User: The target is an OST-HTH/LOTUS domain-containing protein from an unclassified Pseudomonas, possibly just one domain of it: MCCCLREAETKLAEGGWTRLEASIRWIGGTYPEQTPKRYGCSSWRHVLHESRQFEIRKFQADNERTAVWYRSKVS

The starting design is an 84-residue minibinder: MRFIFRRLDSIDRVVERLFREYQRMRRSGSYGERPSKQTIKLIFKLLDELDRLQSILDRLSGPDARRAKRIIQRADRKLDAILQ

This is the structural model for those sequences.
Amino acid sequence: MCCCLREAETKLAEGGWTRLEASIRWIGGTYPEQTPKRYGCSSWRHVLHESRQFEIRKFQADNERTAVWYRSKVS
Amino acid sequence: MRFIFRRLDSIDRVVERLFREYQRMRRSGSYGERPSKQTIKLIFKLLDELDRLQSILDRLSGPDARRAKRIIQRADRKLDAILQ
Repeated sequence: MCCCLREAETKLAEGGWTRLEASIRWIGGTYPEQTPKRYGCSSWRHVLHESRQFEIRKFQADNERTAVWYRSKVS
Repeated sequence: MRFIFRRLDSIDRVVERLFREYQRMRRSGSYGERPSKQTIKLIFKLLDELDRLQSILDRLSGPDARRAKRIIQRADRKLDAILQ
């Protein structure tokens, strides 16, 4: 289930993209029982990949580092 | 920094092995063979570890930190390519 990743997306998106590490912190604080293990995955990035419901991109938004971003697929 | 580089070296050896296997499959024309579920799980564990190390390094400065970040970036690109 990817409901918590969608909810984090609605709370934290920046220009249509959401930083994964921000969503992980938000989910951990808001729904501490929700973990990647519950979905048979080793990480939230793995959950995003397995759900097939999100686009994942790596890009640098601030010149300091490259980060993982995600957004819901339209279709 | 010694422990960070030691950990990165260990990760890079595994990533290199996975990437060489990936390249072999592409050259042989084995388009239907995708990484196993176990390999995919391993890849995401490695990516998670790289993200943790990146977070530590973002608080540091200097040539060692910059070099470590470049190693992470290279490993991340290889793993991402395998997942395509």

Where do they meet?

Reply: All structures and outcomes here are computed predictions, and real binding may differ. The binder's second and third helices face a helical patch of the target, R45, H46 and H49, along with its strand residue K58 and loop residue R65.

User: Trial 1 is P63→I, in binder helix 3, where the proline has no lasting target contact. Would you expect it to help engagement?

Reply: No, predicted engagement seems unaffected, so the starting design remains the incumbent, the best so far. Isoleucine finds no steady partner either, which probably explains the tie, although binder I40 now rests against target H46.

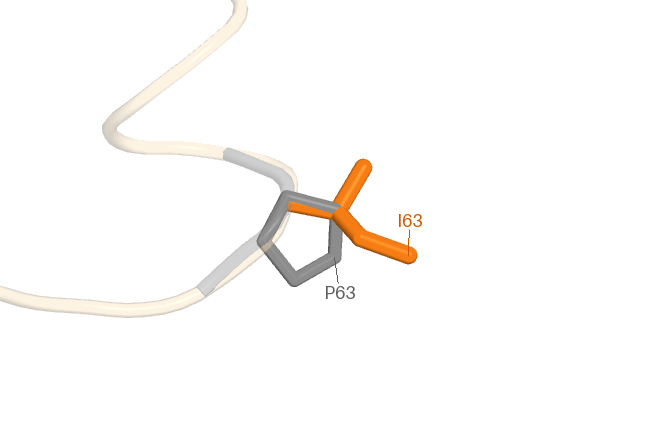
P63→I, with the old binder laid onto the new pose, shows the old side chain in gray and the new in orange, while target residues, otherwise blue, are too distant to appear. Dashes in these pictures mark polar contacts in a single prediction; the text goes by what most predictions agree on, which may be fewer bonds.

User: Trial 2 is L47→E, replacing a helix 2 leucine that lies against target R45. Does it gain or lose predicted affinity?

Reply: Neither; predicted affinity is about the same, and the incumbent stays. Glutamate keeps the packing and adds a salt bridge to R45, but binder D76 loses its own bridge to that arginine. One ion pair may simply replace another.

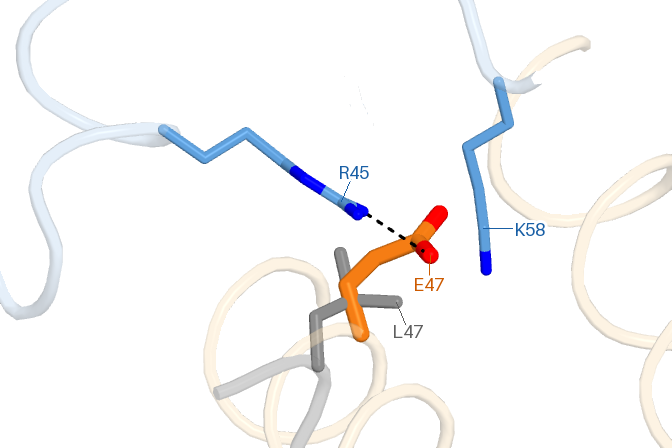
L47→E is shown with target R45 and K58.

User: Trial 3 is F44→N. This helix 2 phenylalanine sits against target R45, H46 and H49. Is the change deleterious?

Reply: Yes, it is predicted to be deleterious, so F44 stays. The variant cannot be placed reliably on the target. A small polar amide probably cannot replace a broad ring spanning an arginine and two histidines.

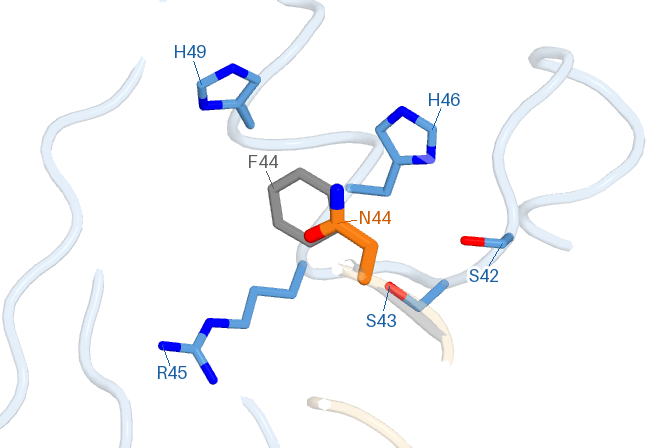
F44→N is laid onto the earlier pose, beside target R45, H46 and H49.

User: Trial 4 is K45→I + D76→E. Binder K45, in helix 2, grazes target S42; D76, in helix 3, forms salt bridges with target R45 and K58 and leans on the latter. Is the variant expected to bind less well than the incumbent?

Reply: No, better binding is predicted, and this becomes the incumbent. Binder I45 still only grazes S42, while binder K41 now settles against it. E76 keeps the packing and bridge with K58 but not the bridge with R45. Its extra reach may suit K58, though neither change is isolated.

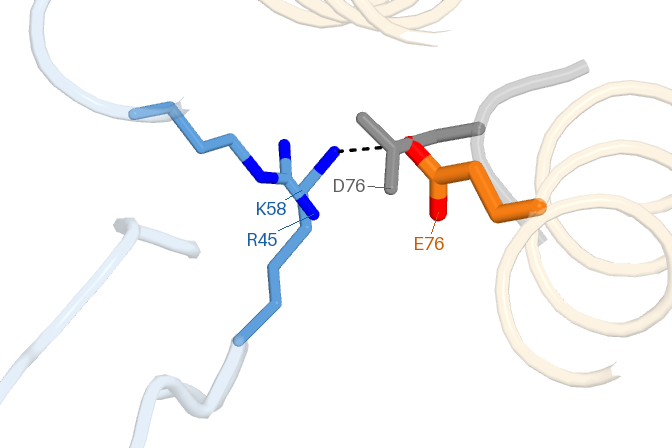
D76→E is shown with target R45 and K58.

User: Trial 5 is Q54→D + S55→A + I56→E, all in helix 2. Q54 brushes target K58, and the others have no steady contact. Could this cost the binder some of its modelled grip?

Reply: No, the modelled grip tightens, and all three changes carry forward. D54 lies against K58 and forms a salt bridge, A55 lightly meets target R65 and T66, and E56 has no partner. The new charge pair is a plausible reason, but the credit cannot be divided.

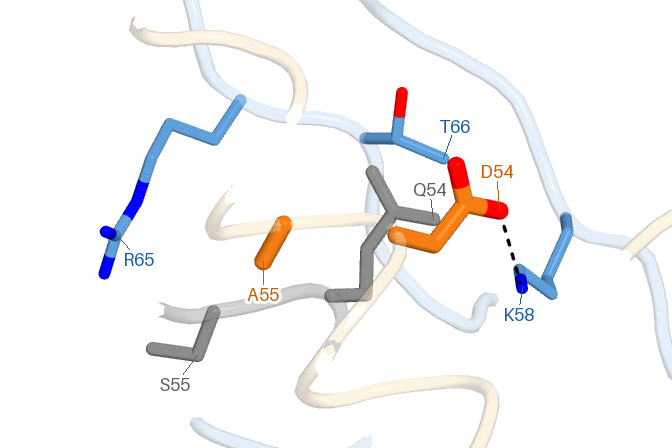
Q54→D + S55→A is shown with target K58, R65 and T66.

User: Trial 6 is K69→N, at a helix 3 lysine that hydrogen-bonds to target T66. Is it an improvement?

Reply: No, it is a predicted regression, and K69 stays. Asparagine holds no steady target contact. It can form hydrogen bonds, but is probably too short to reach T66.

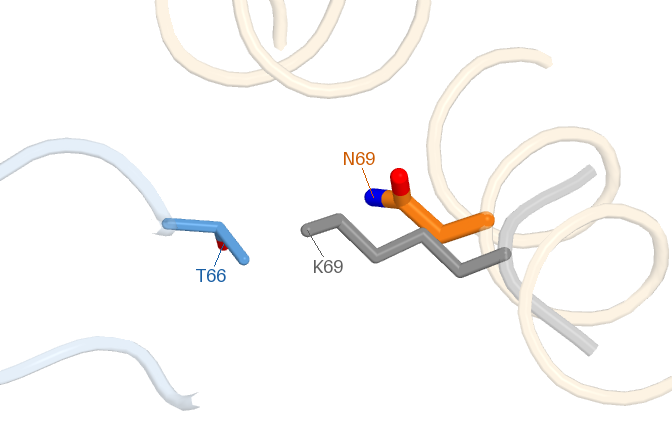
K69→N is shown with target T66.

User: Trial 7 is R34→L + R59→T + K69→L. Binder loop residue R34 has no regular partner, R59 in helix 2 sits near the likewise positive target R65, and K69 bonds to target T66. Would you expect this to help?

Reply: No, it is expected to hinder engagement, so the incumbent stands. None of the new residues keeps a target contact. Binder D54 also loses its packing against target K58, and binder D58 its hydrogen bond to the T66 backbone. Losing K69 may outweigh any relief of repulsion, consistent with trial 6.

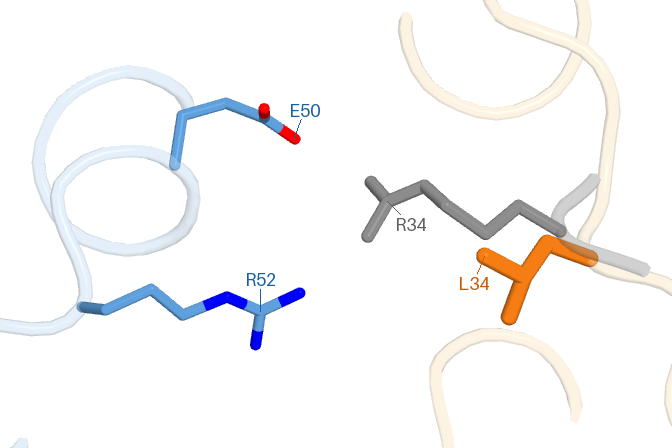
R34→L is shown with target E50 and R52.

User: Trial 8 is E76→I, removing the glutamate that rests against target K58 and pairs with its charge. Does computed affinity rise or fall?

Reply: Predicted affinity falls, and E76 stays. Isoleucine only skims K58, and binder I40, K41 and L47 lose contacts with target H46, S42 and R45, respectively. Binder D54 and D58 gain bridges to target R65, and I45 gains packing against S42, but these apparently cannot make up for the losses.

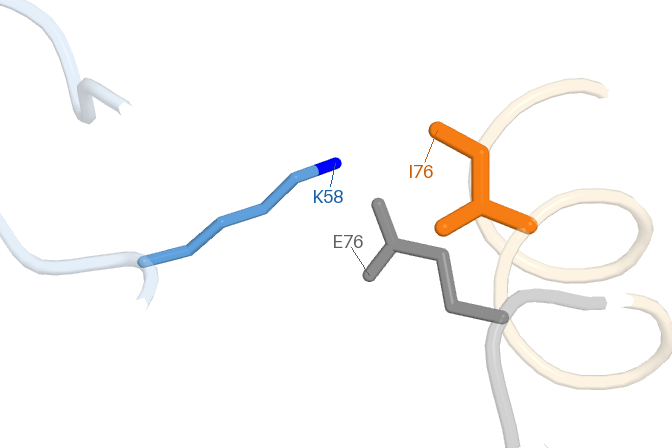
E76→I is shown with target K58.

User: Trial 9 is K41→S + F44→S. In helix 2, K41 lies against target S42 and H46, with a backbone hydrogen bond to S42, while F44 covers target R45, H46 and H49. Is this deleterious?

Reply: Yes, severely so in the prediction, and neither change is kept. No dependable bound arrangement emerges. Two serines probably leave too little surface against the target helix, and trial 3 suggests that losing F44 contributes.

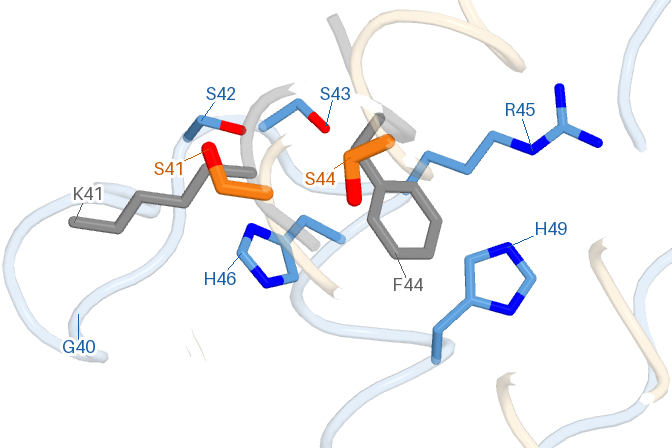
K41→S + F44→S is shown with target S42, R45, H46 and H49.

User: Trial 10 is E76→L, again replacing the salt-bridge partner of target K58. Is it expected to bind less well than the incumbent?

Reply: Yes, weaker binding is predicted, so the change is dropped. Leucine scarcely reaches K58, binder D54 loses its packing and bridge there, and binder K41 loses its backbone bond to target S42. With two hydrophobic replacements faring worse, the negative charge appears to matter at position 76.

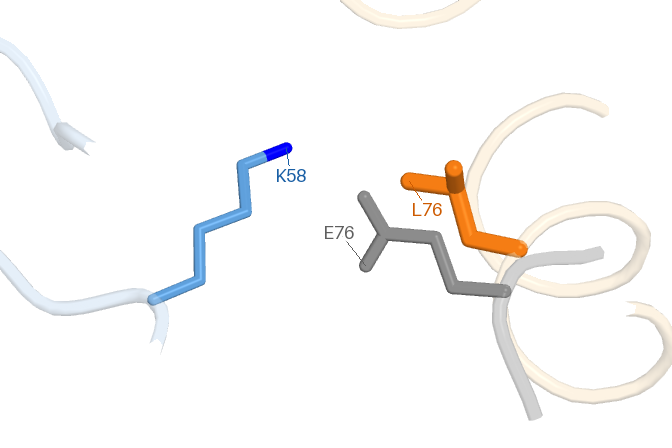
E76→L is shown with target K58.

User: Trial 11 is K41→Q + I45→L + D58→S, along helix 2. K41 contacts target S42 and H46, and I45 brushes S42. D58 rests against target R65 and T66, hydrogen-bonding to both the side chain and backbone of T66. Could the modelled grip suffer?

Reply: Yes, the computed grip loosens, and the incumbent stays. Q41 keeps the S42 contacts and bonds to the backbone of target G40, but leaves H46. L45 sits more fully against S42. S58 retains R65 and the T66 backbone bond, but loses the other T66 contacts. The losses at H46 or T66 could be responsible.

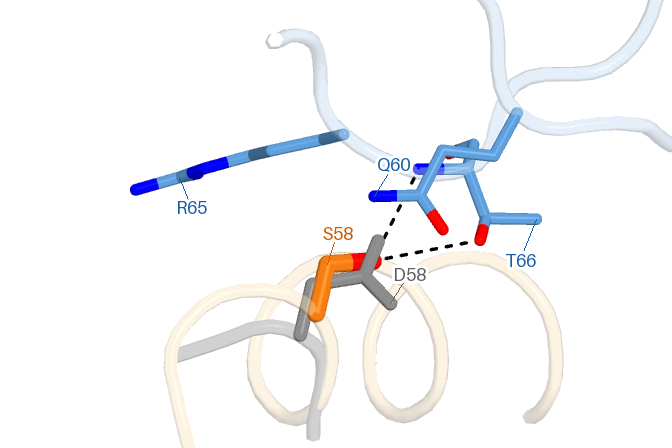
D58→S is shown with target Q60, R65 and T66.

User: Trial 12 is K41→F alone, at the lysine that touches target S42 and H46. Does it represent an improvement?

Reply: Yes, a predicted improvement, and it becomes the incumbent. Phenylalanine preserves those contacts, including the backbone bond to S42, and also meets target C41. The ring probably gives this loop a broader surface to lie against.

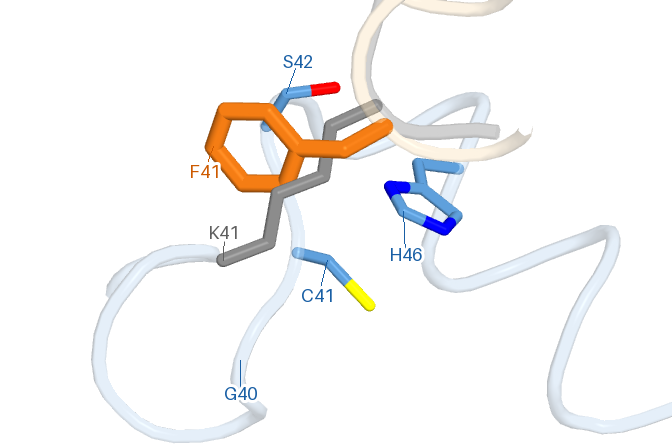
K41→F is shown with target G40, C41, S42 and H46.

User: Trial 13 is F41→K + R59→D + Q73→K. F41 covers target C41, S42 and H46, R59 sits near target R65, and Q73 in helix 3 has no steady contact. Would you expect this to help engagement?

Reply: Yes, it is expected to help, and all three changes carry forward. K41 keeps only the packing and backbone bond with S42, K73 has no partner, and D59 forms a salt bridge with R65. Turning repulsion into attraction is the likeliest explanation, though it is not isolated. The result does not show that lysine beats phenylalanine at position 41.

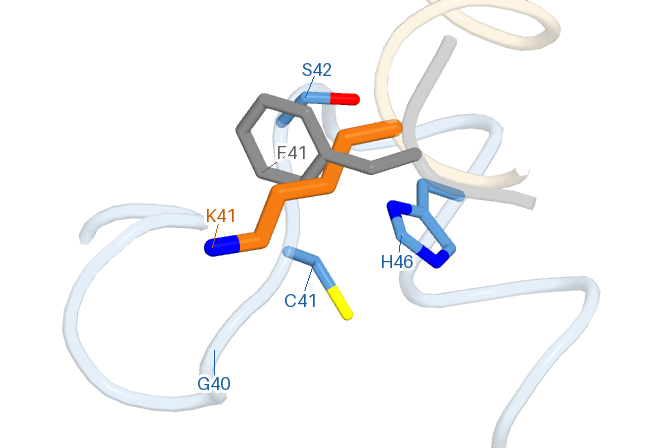
F41→K is shown with target G40, C41, S42 and H46.

User: Trial 14 is R34→Y + F44→L + D59→N. Binder R34 now lies near the like charge of target R52, F44 spans target R45, H46 and H49, and D59 pairs with target R65. Is computed affinity gained or lost?

Reply: A great deal of predicted affinity is lost, so the incumbent stands. The variant's placement is too uncertain to assign contacts. Removing the ring fits the other losses at position 44, although neutralizing D59 or introducing Y34 may also contribute.

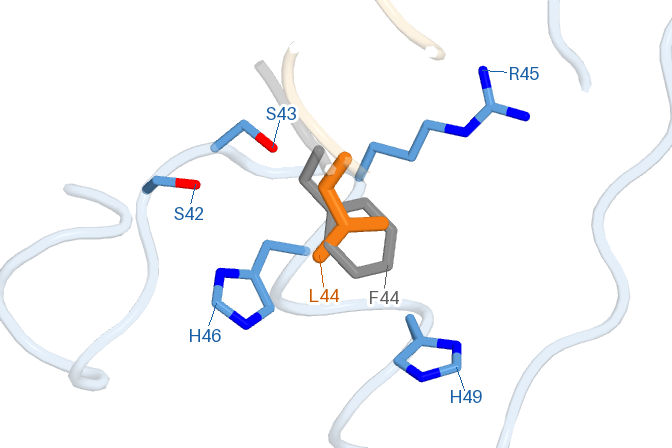
F44→L is shown with target R45, H46 and H49.

User: Trial 15 is D80→F, at a helix 3 aspartate with no lasting target contact. Is it deleterious?

Reply: No, it is predicted to be advantageous, and it joins the incumbent. F80 makes only glancing contact with target R45, while binder L47 loses its packing there. These contacts do not explain the gain.

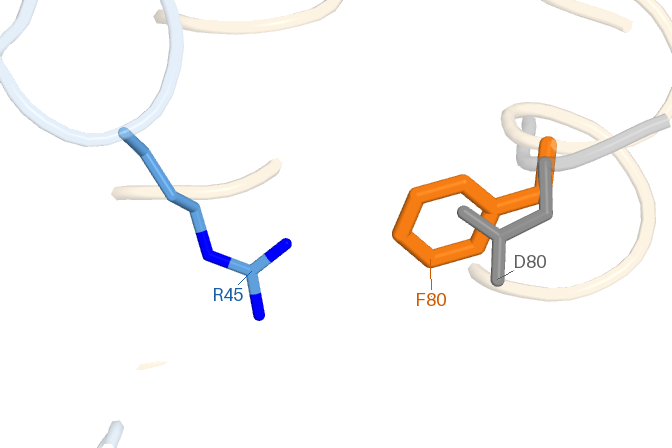
D80→F is shown with target R45.

User: Trial 16 is L47→Y, where the leucine now just grazes target R45. Is weaker binding expected?

Reply: Yes, far weaker binding is predicted, and L47 stays. The variant has no reliable placement. Since glutamate is tolerated here in an earlier background, tyrosine's bulk is a likelier problem than its polarity.

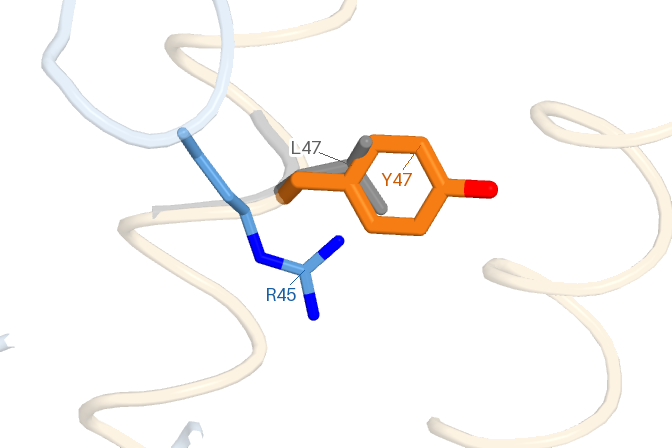
L47→Y is laid onto the earlier pose, beside target R45.

User: Which design is best overall, and what does this target want from a binder?

Reply: The best is the incumbent from trial 15: MRFIFRRLDSIDRVVERLFREYQRMRRSGSYGERPSKQTIKLIFILLDELDRLDAELDDLSGPDARRAKRIIKRAERKLFAILQ

It carries K45→I + Q54→D + S55→A + I56→E + R59→D + Q73→K + D76→E + D80→F. It is predicted to bind far better than the start, with a confidently modelled interface.

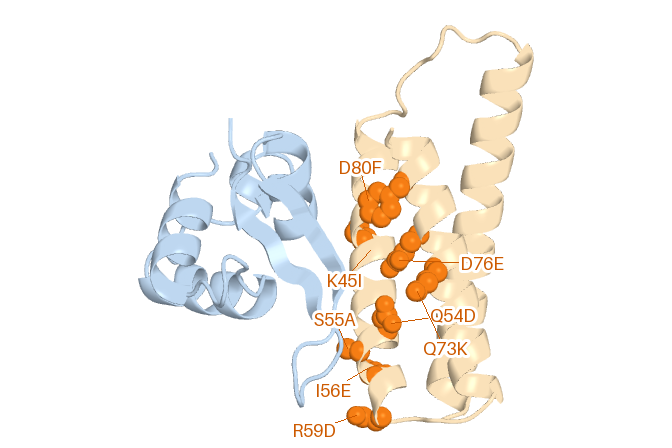
The final complex shows the target in pale blue and the binder in pale orange, with side chains that differ from the start as orange spheres.

The predictions favor a binder that combines packing with acidic side chains, mostly along helix 2. The packing centers on an aromatic F44 over target R45, H46 and H49, supported by binder I40 against H46 and by binder K41 and I45 against target S42. Phenylalanine at 41 is favored as a single change, but is untested in the final background.

The acids meet the target's positive charges: binder D51 pairs with R45 and K58 while touching target V68, binder D54 and E76 pair with K58, and binder D59 pairs with R65. Binder A55 and D58 also lie against R65, and D58 hydrogen-bonds to target T66. At binder position 69, a long lysine is preferred to asparagine.

The predictions argue against losing the ring at 44, placing a bulky tyrosine at 47, or swapping the acid at 76 for a hydrophobic side chain. Less certainly, since those changes come in groups, they also disfavor shortening D58 or leaving a positive charge at 59.